The target was 3-methyl-2-oxobutanoate hydroxymethyltransferase from Aquimarina, possibly represented by a single domain.

Target sequence: MSAVCIFLCSFSVNAQKDGSKDEVSRYKEEVKQTILNFFEGFHEGDTSKIKKTIDHNIAMQTIAKNKEGKLRTVQTDVKKFLDVIHNRPADQRWDERLLLFKIDTDSGIANAWTPYEFYVNDKFSHCGVNVFQLFNDGNSWKIIAIADTRNKEGCK

Starting minibinder sequence: GVSFFESGSFGMPPDEALEELIALLEYAKENGKSMSKEEKKKVLRHIKFNIKLLIFFAEQQEKADNE

The predicted pose of the binder on its target:
């Protein structure tokens, strides 16, 4: 009268989600690579590399104080931003060093938190945080939004 | 230092761009007669870039101030 216990013990829970964990890790690595490619273009002054990482309708904004000292969001003109990058002389090196990547993603959307330090010709300039939003267009991850902050102190 | 640009920035901050432009103009004023053709070209490129960058920041500041 022991055969019933054996059959109940043979119901195994299918081990799912190893592929799900592998998929999330893969997505995070791909998102990180898109962000690294964006900064590669930024550092080199190569707007063609930058354009490959961003959506056509990307929203770029920054957190700034107005003349009354109140914090505002300011929309950045993407064409003017790219024009600045394109026209930067190569011997004025801009180096945004990303200190870490905190990435959340599913298969279609992602966000990234990247604290940074910025150097001009190897001299410390400022620090802050970038916040990215990305989507997967079926071929690659594209940046759809960037917002940033800037600080002279309190870095790291 | 007192900053005239309180807006956030991409790249070199506005007060650093302003100081760079001042240094470039002073260098050109003091050394312009002795600069080679190649040095003049390089200095002019840097002047033009820093002006472009400051115009970008001025527009950002105007947006922030108008809100």
């Amino acid at each position: 009268m022991s055969a019933v216990c054996i059959f109940l013990c043979s119901f195994s829970v299918n081990a799912q989600k190893d592929g799900s964990k592998d998929e999330v890790s893969r997505y995070k690595e791909e998102v990180k690579q898109t962000i690294l490619n964006f900064f590669e273009g930024f550092h080199e002054g190569d707007t063609s590399k930058i354009k490959k990482t961003i959506d056509h309708n990307i929203a770029m904004q920054t957190i700034a104080k107005n003349k009354e000292g109140k914090l505002r969001t300011v929309q950045t003109d993407v064409k003017k931003f790219l024009d600045v990058i394109h026209n930067r002389p190569a011997d004025q090196r801009w180096d945004e060093r990303l200190l870490l990547f905190k990435i959340d993603t599913d298969s279609g959307i992602a966000n990234a938190w990247t604290p940074y330090e910025f150097y001009v010709n190897d001299k410390f300039s400022h620090c802050g945080v970038n916040v990215f939003q990305l989507f997967n267009d079926g071929n690659s991850w594209k940046i759809i939004a960037i917002a940033d902050t800037r600080n002279k102190e309190g870095c790291k | 230092g007192v900053s005239f640009f309180e807006s956030g920035s991409f790249g070199m901050p506005p007060d650093e761009a302003l100081e760079e432009l001042i240094a470039l103009l002073e260098y050109a004023k003091e050394n312009g007669k002795s600069m080679s053709k190649e040095e003049k070209k390089k200095v002019l490129r840097h002047i033009k870039f820093n002006i472009k960058l400051l115009i970008f920041f001025a527009e950002q500041q105007e947006k922030a101030d108008n809100e």

All structures and outcomes described here are predictions from a structural model and have not been verified by measurement.

The first trial introduced His46→Ile into the starting binder, which served as the template, the best design so far. In the binder's second helix, His46 lay against target Pro89 and hydrogen-bonded to Asp91. On a first computed look, the mutation seemed to hurt binding. Isoleucine still touched Asp91 but lost Pro89, and its inability to form a side-chain hydrogen bond probably explained the decline.

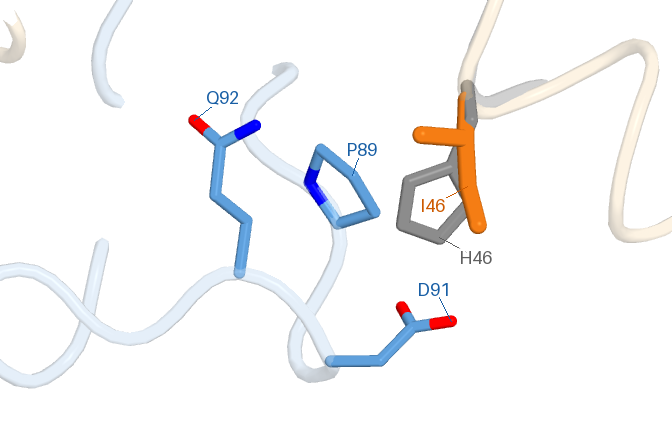
His46→Ile beside target Pro89, Asp91 and Gln92, with the old side chain in gray, the new one in orange and target residues in blue. In every panel, a dashed line is a polar contact in that particular model; the text goes by what most predictions agree on, which may be fewer bonds.

Glu59→Asp + Ala64→Arg lay further along that helix, where Glu59 formed a salt bridge with target Lys80 and Ala64 touched Asn66. With these mutations, the binder was predicted to bind much as before, and the template was retained. The shorter aspartate preserved the bridge, while Arg64 met target Val74 as binder Lys63 lost it, suggesting an even exchange.

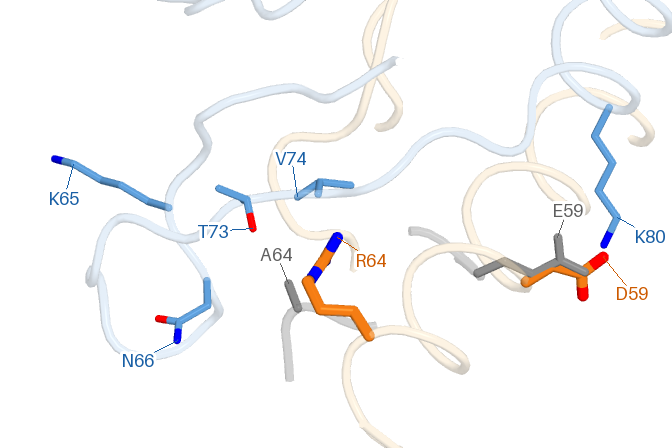
Glu59→Asp + Ala64→Arg with target Lys65, Asn66, Thr73, Val74 and Lys80.

Ser7→Gly altered the binder's N-terminal loop, where the serine only grazed target Ala64 and Lys65. The variant behaved in the model as the template's equal and was not adopted. Glycine made similarly faint contacts, so the serine side chain probably contributed little.

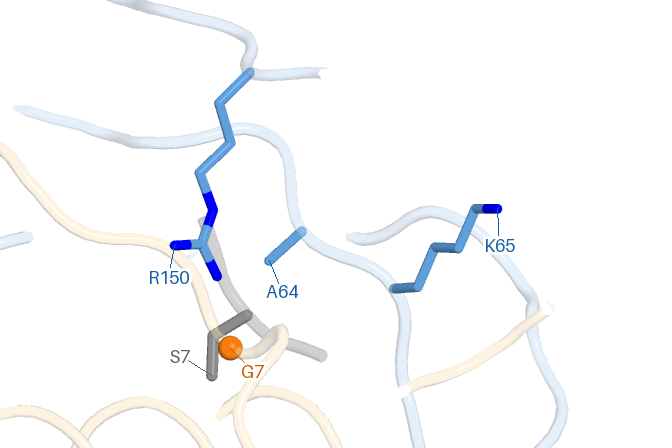
Ser7→Gly near target Ala64, Lys65 and Arg150.

Lys52→Pro replaced a second-helix residue that rested against target Asp83 and Asn87 and formed a salt bridge with Asp83. The modelled variant looked like a worse binder than the template and was discarded. Proline made no lasting target contact, and neighbouring binder Leu53 lost target Trp94. Both the missing bridge and proline's tendency to distort helices may have contributed.

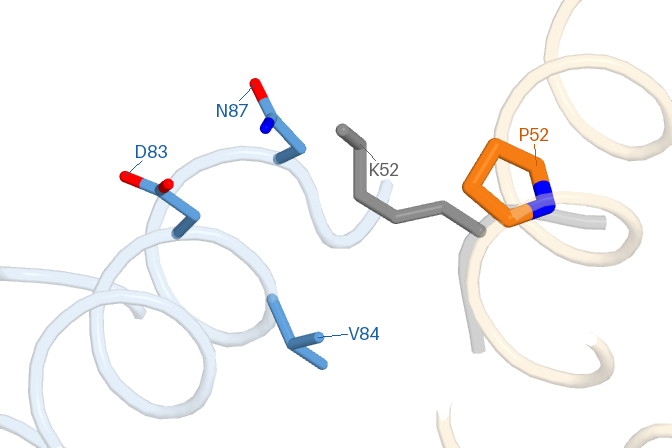
Lys52→Pro opposite target Asp83, Val84 and Asn87.

Glu59→Tyr placed an aromatic residue at the position that paired with target Lys80. The binder's predicted hold on the target was about unchanged, and the template stood. Tyrosine leaned against Lys80 and the binder shifted, gaining contacts at its N-terminus while losing others in the loop. The salt bridge therefore appeared dispensable, although the shift complicated the comparison.

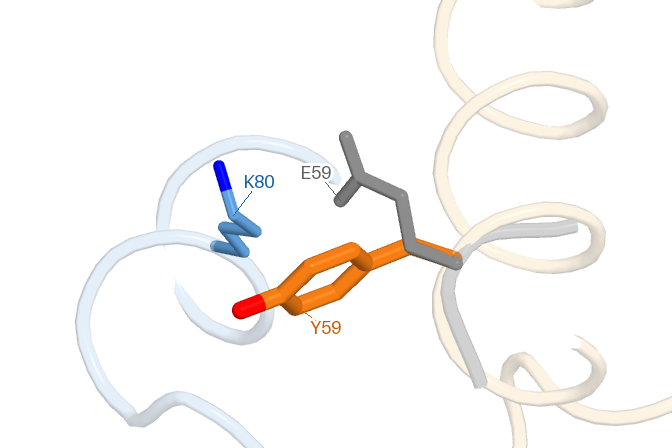
Glu59→Tyr beside target Lys80.

The next trial combined Ser9→Phe + Glu67→Gln. Ser9, in the loop, skimmed target Thr62 and Arg150, while the C-terminal Glu67 contacted Arg72 and hydrogen-bonded to it through its own backbone. With both mutations made, binding was predicted to be better, and this variant became the template. Phe9 settled among target Met60, Gln61, Thr62, Thr76, Phe81, Ile146 and Asp148. Gln67 kept the Arg72 contacts and added a hydrogen bond to the Thr73 backbone. Burying a ring in this partly hydrophobic site was a plausible source of the gain, but neither mutation was tested alone.

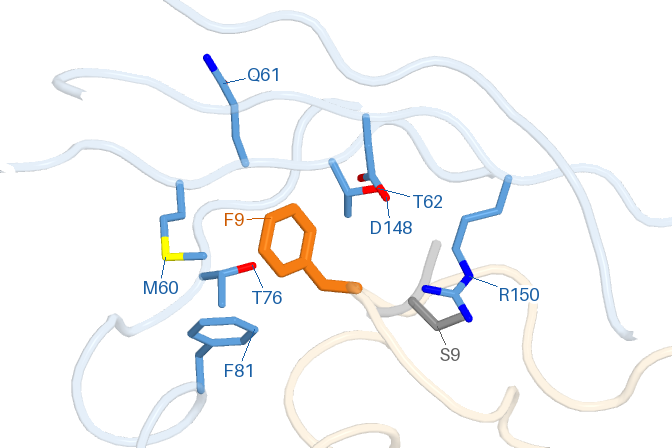
Ser9→Phe among target Met60, Gln61, Thr62, Thr76, Phe81, Asp148 and Arg150.

Phe9→Lys + Lys52→Phe exchanged the ring in that site and the lysine paired with target Asp83. An initial reading of the prediction suggested that the pair hurt binding, so it was dropped. Lys9 only brushed target Thr62, Asp148 and Arg150, and Phe52 touched Asp83 and Val84 without a salt bridge. Either the vacated site or the lost charge pair could have been responsible.

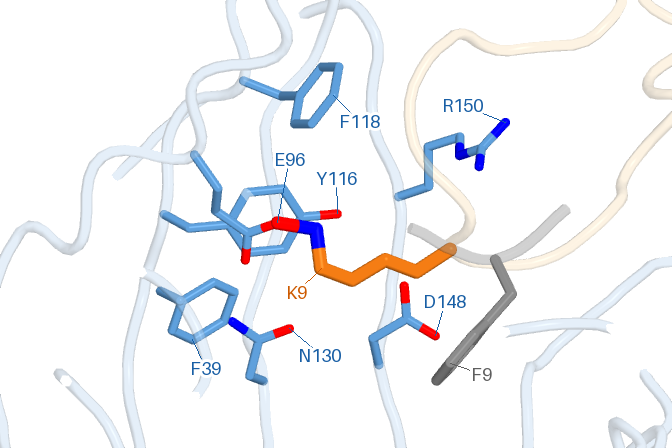
Phe9→Lys with target Phe39, Glu96, Tyr116, Phe118, Asn130, Asp148 and Arg150.

Phe9→Ile + Phe56→Met substituted both the loop ring beside target Met60 and Phe81 and a second-helix ring lying across Thr76, Lys80 and Val84. With these mutations, the binder was expected to bind less avidly, and the template was kept. Ile9 touched target Thr76 and Val84 and made a backbone hydrogen bond to Arg150, but missed Met60, Phe81 and Ile146. Met56 lost Thr76. Hydrophobicity alone apparently could not replace a broad ring at one or both positions.

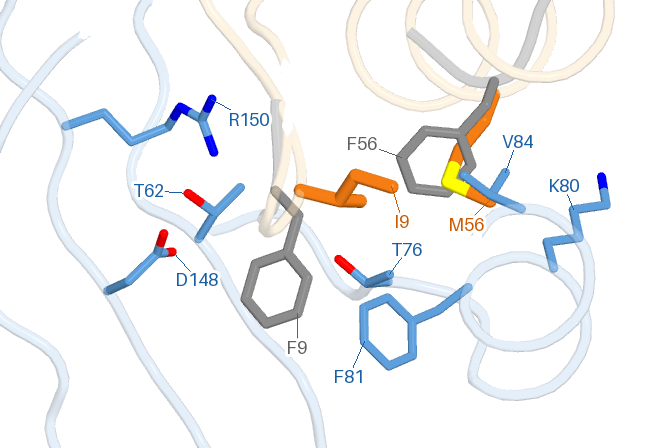
Phe9→Ile + Phe56→Met with target Thr62, Thr76, Lys80, Phe81, Val84, Asp148 and Arg150.

Phe49→Asp changed a second-helix residue nestled among target Val84, Asn87, Arg88, Pro89 and Trp94. In the model, the variant behaved as a severely compromised binder and was rejected. The binder moved, leaving Asp49 in only glancing contact with target Gln92 and Asn121. A small charged group was presumably unable to fill the ring's site and costly to bury there.

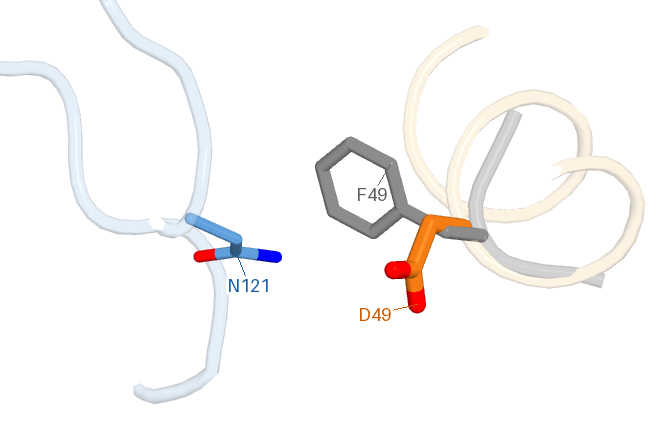
Phe49→Asp near target Asn121, with the old binder laid onto the new pose.

Phe49→Ile offered the same site, between target Val84, Pro89 and Trp94, a branched hydrophobic side chain. Computationally, this variant looked like a far worse binder than the template and was also set aside. The model could not place it reliably, so no new contacts could be assigned. Together with the aspartate result, this suggested that the size and flat shape of phenylalanine mattered as well as its hydrophobicity.

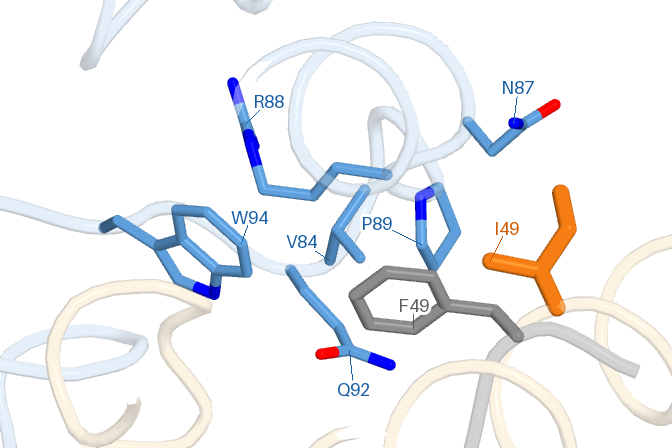
Phe49→Ile with target Val84, Asn87, Arg88, Pro89, Gln92 and Trp94.

In Gly11→Met + Gln67→Glu, the first mutation added a side chain where the loop lightly touched target Phe42, Trp94, Phe118, His126 and Arg150. The second reverted the residue contacting Arg72 and the Thr73 backbone. The binder's computed hold on the target was essentially the same, and the template remained. Met11 reached target Phe81, Val84 and Trp94, whereas Glu67 stayed against Arg72 but lost its hydrogen bonds. A gain and a loss may have cancelled, or both may have been negligible.

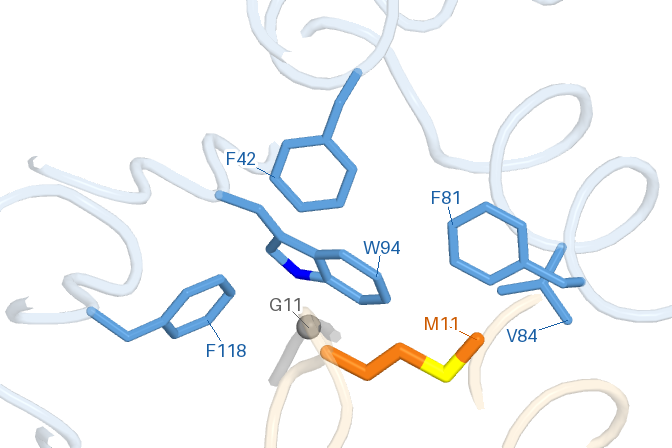
Gly11→Met among target Phe42, Phe81, Val84, Trp94 and Phe118.

Gly11→Phe + Asn50→Leu changed the same glycine, near target Phe42 and Trp94, along with a second-helix asparagine in marginal contact with Gln92. When both were made, the model indicated better binding, and the variant became the new template. Phe11 lodged among target Phe42, Phe81, Val84, Ile85 and Trp94, with a backbone hydrogen bond to Arg150. Binder Phe10 and Glu20 gained hydrogen bonds to Asp148 and Gln92, respectively. Leu50 remained peripheral, so filling the aromatic pocket seemed the likelier explanation, although an effect of leucine on the helix could not be excluded.

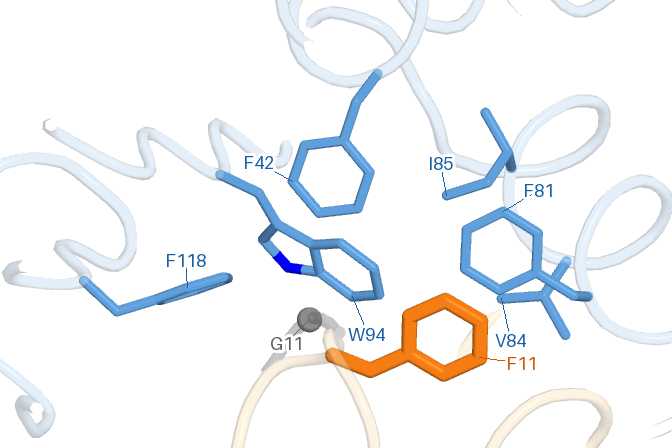
Gly11→Phe among target Phe42, Phe81, Val84, Ile85, Trp94 and Phe118.

Phe10→Trp enlarged the adjacent loop residue, which contacted target Phe38, Phe39, Phe42, Phe81, Asn130 and Ile146 and bonded through its backbone to Asp148. At first pass, the mutation seemed to help predicted binding, and it was carried into the template. Trp10 occupied the site formed by target Met60, Gln61, Thr62, Thr76, Phe81, Ile146 and Asp148, while binder Phe9 withdrew from Met60 and Gln61. The indole also hydrogen-bonded to Thr76. A large ring bearing a hydrogen-bond donor probably suited this mixed polar and nonpolar surface.

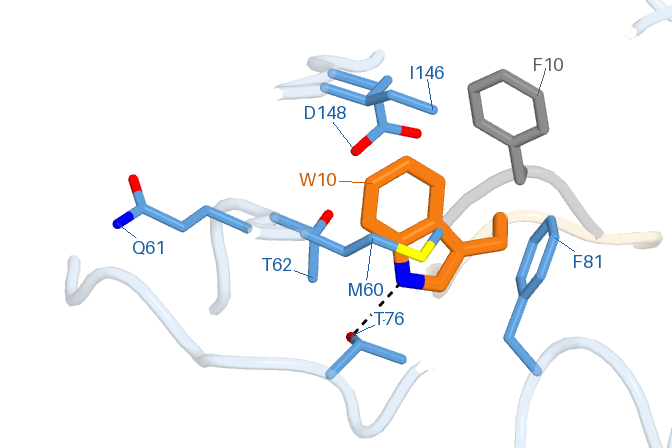
Phe10→Trp among target Met60, Gln61, Thr62, Thr76, Phe81, Ile146 and Asp148.

Ser7→Gly + Gln60→Glu followed. Loop residue Ser7 now touched target Ala64 and bonded to the Lys65 backbone, while Gln60, in the second helix, hydrogen-bonded to Thr76. With this pair, the binder was expected to bind about as well as before, and the template was unchanged. Glu60 kept the Thr76 bond and also touched Val74. Gly7 lost the serine's bond, but binder Glu6 and Gly8 formed backbone hydrogen bonds with target Lys65 and Ile63, which may have compensated.

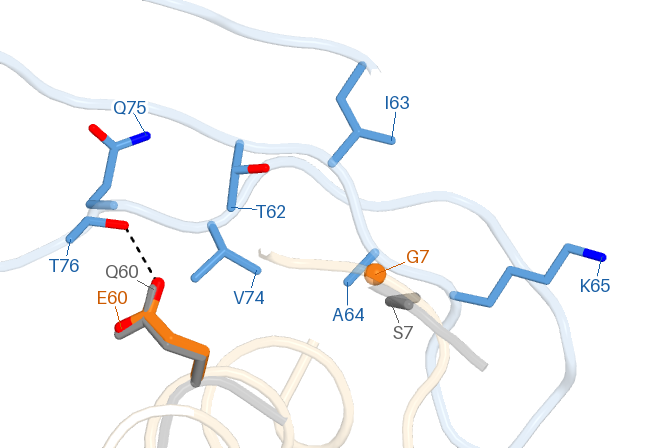
Ser7→Gly + Gln60→Glu along target Thr62, Ile63, Ala64, Lys65, Val74, Gln75 and Thr76.

Phe11→Leu + Arg45→Trp replaced the ring in the pocket around target Phe42 and Trp94, and a second-helix arginine resting on Pro89. The variant behaved in the prediction as a greatly weakened binder and was discarded. Leu11 retained only target Phe81 and Trp94, and binder Trp10 lost Met60, Gln61 and Thr62. Trp45 kept Pro89 and bonded to the Asn87 backbone. An underfilled pocket and an unsettled loop were the more evident faults, although the mutations were not separated.

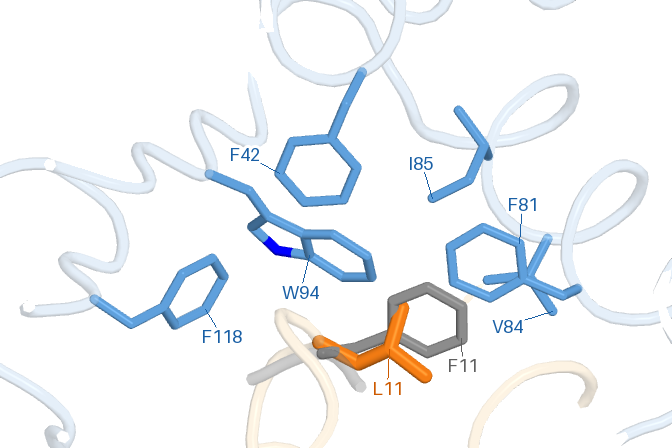
Phe11→Leu with target Phe42, Phe81, Val84, Ile85, Trp94 and Phe118.

Phe9→Val + Phe49→Lys substituted the loop ring now lying against target Thr62 and Ala64, and the helix ring set among Val84, Asn87, Arg88, Pro89 and Trp94. The modelled variant looked far inferior to the template and was not kept. The binder shifted, with Val9 moving to target Lys65 and Asn66, Lys49 retaining only Pro89, and Trp10 losing part of its site. The earlier substitutions at position 49 suggested that losing this ring could have been sufficient, though Val9 may have contributed.

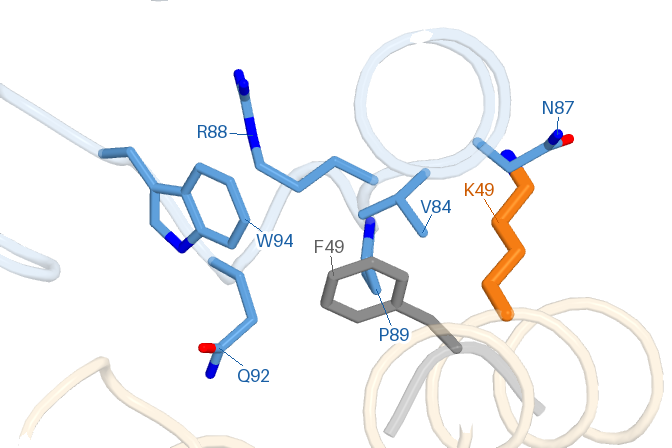
Phe49→Lys with target Val84, Asn87, Arg88, Pro89, Gln92 and Trp94.

The best design overall carried Ser9→Phe + Phe10→Trp + Gly11→Phe + Asn50→Leu + Glu67→Gln. It was predicted to bind far better than the starting design, with a confidently modelled interface.

Final minibinder sequence: GVSFFESGFWFMPPDEALEELIALLEYAKENGKSMSKEEKKKVLRHIKFLIKLLIFFAEQQEKADNQ

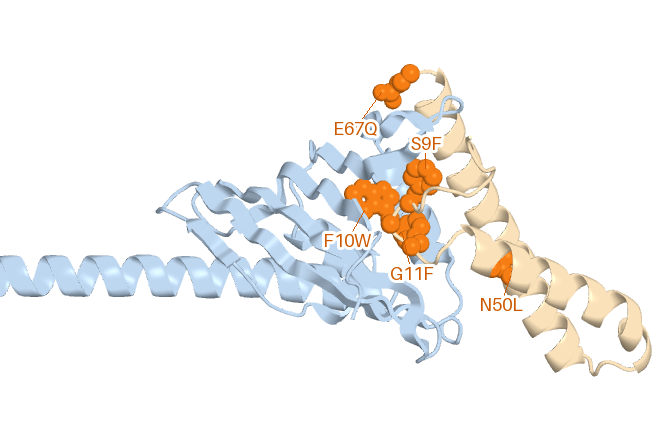
The final complex, with the target in pale blue, the binder in pale orange and the side chains that differ from the start as orange spheres.

Against this target, the predictions favored aromatic anchors from both the binder's loop and its second helix. The best-supported were Phe49, set against target Val84, Pro89 and Trp94, and Trp10, spanning Met60, Phe81 and Ile146 while bonding to Thr76. Phe11, in the pocket formed by target Phe42, Phe81, Val84, Ile85 and Trp94, also appeared important, as did Phe9 and possibly Phe56, though this evidence came from paired mutations.

Around these rings, the predictions favored a hydrogen-bonding residue at binder position 46 for target Asp91, and retention of Lys52 opposite Asp83. Binder positions 7, 59, 60 and 64 tolerated the substitutions tried. The changes to avoid were proline within the contact helix and aliphatic or charged replacements for the anchoring rings, above all at position 49.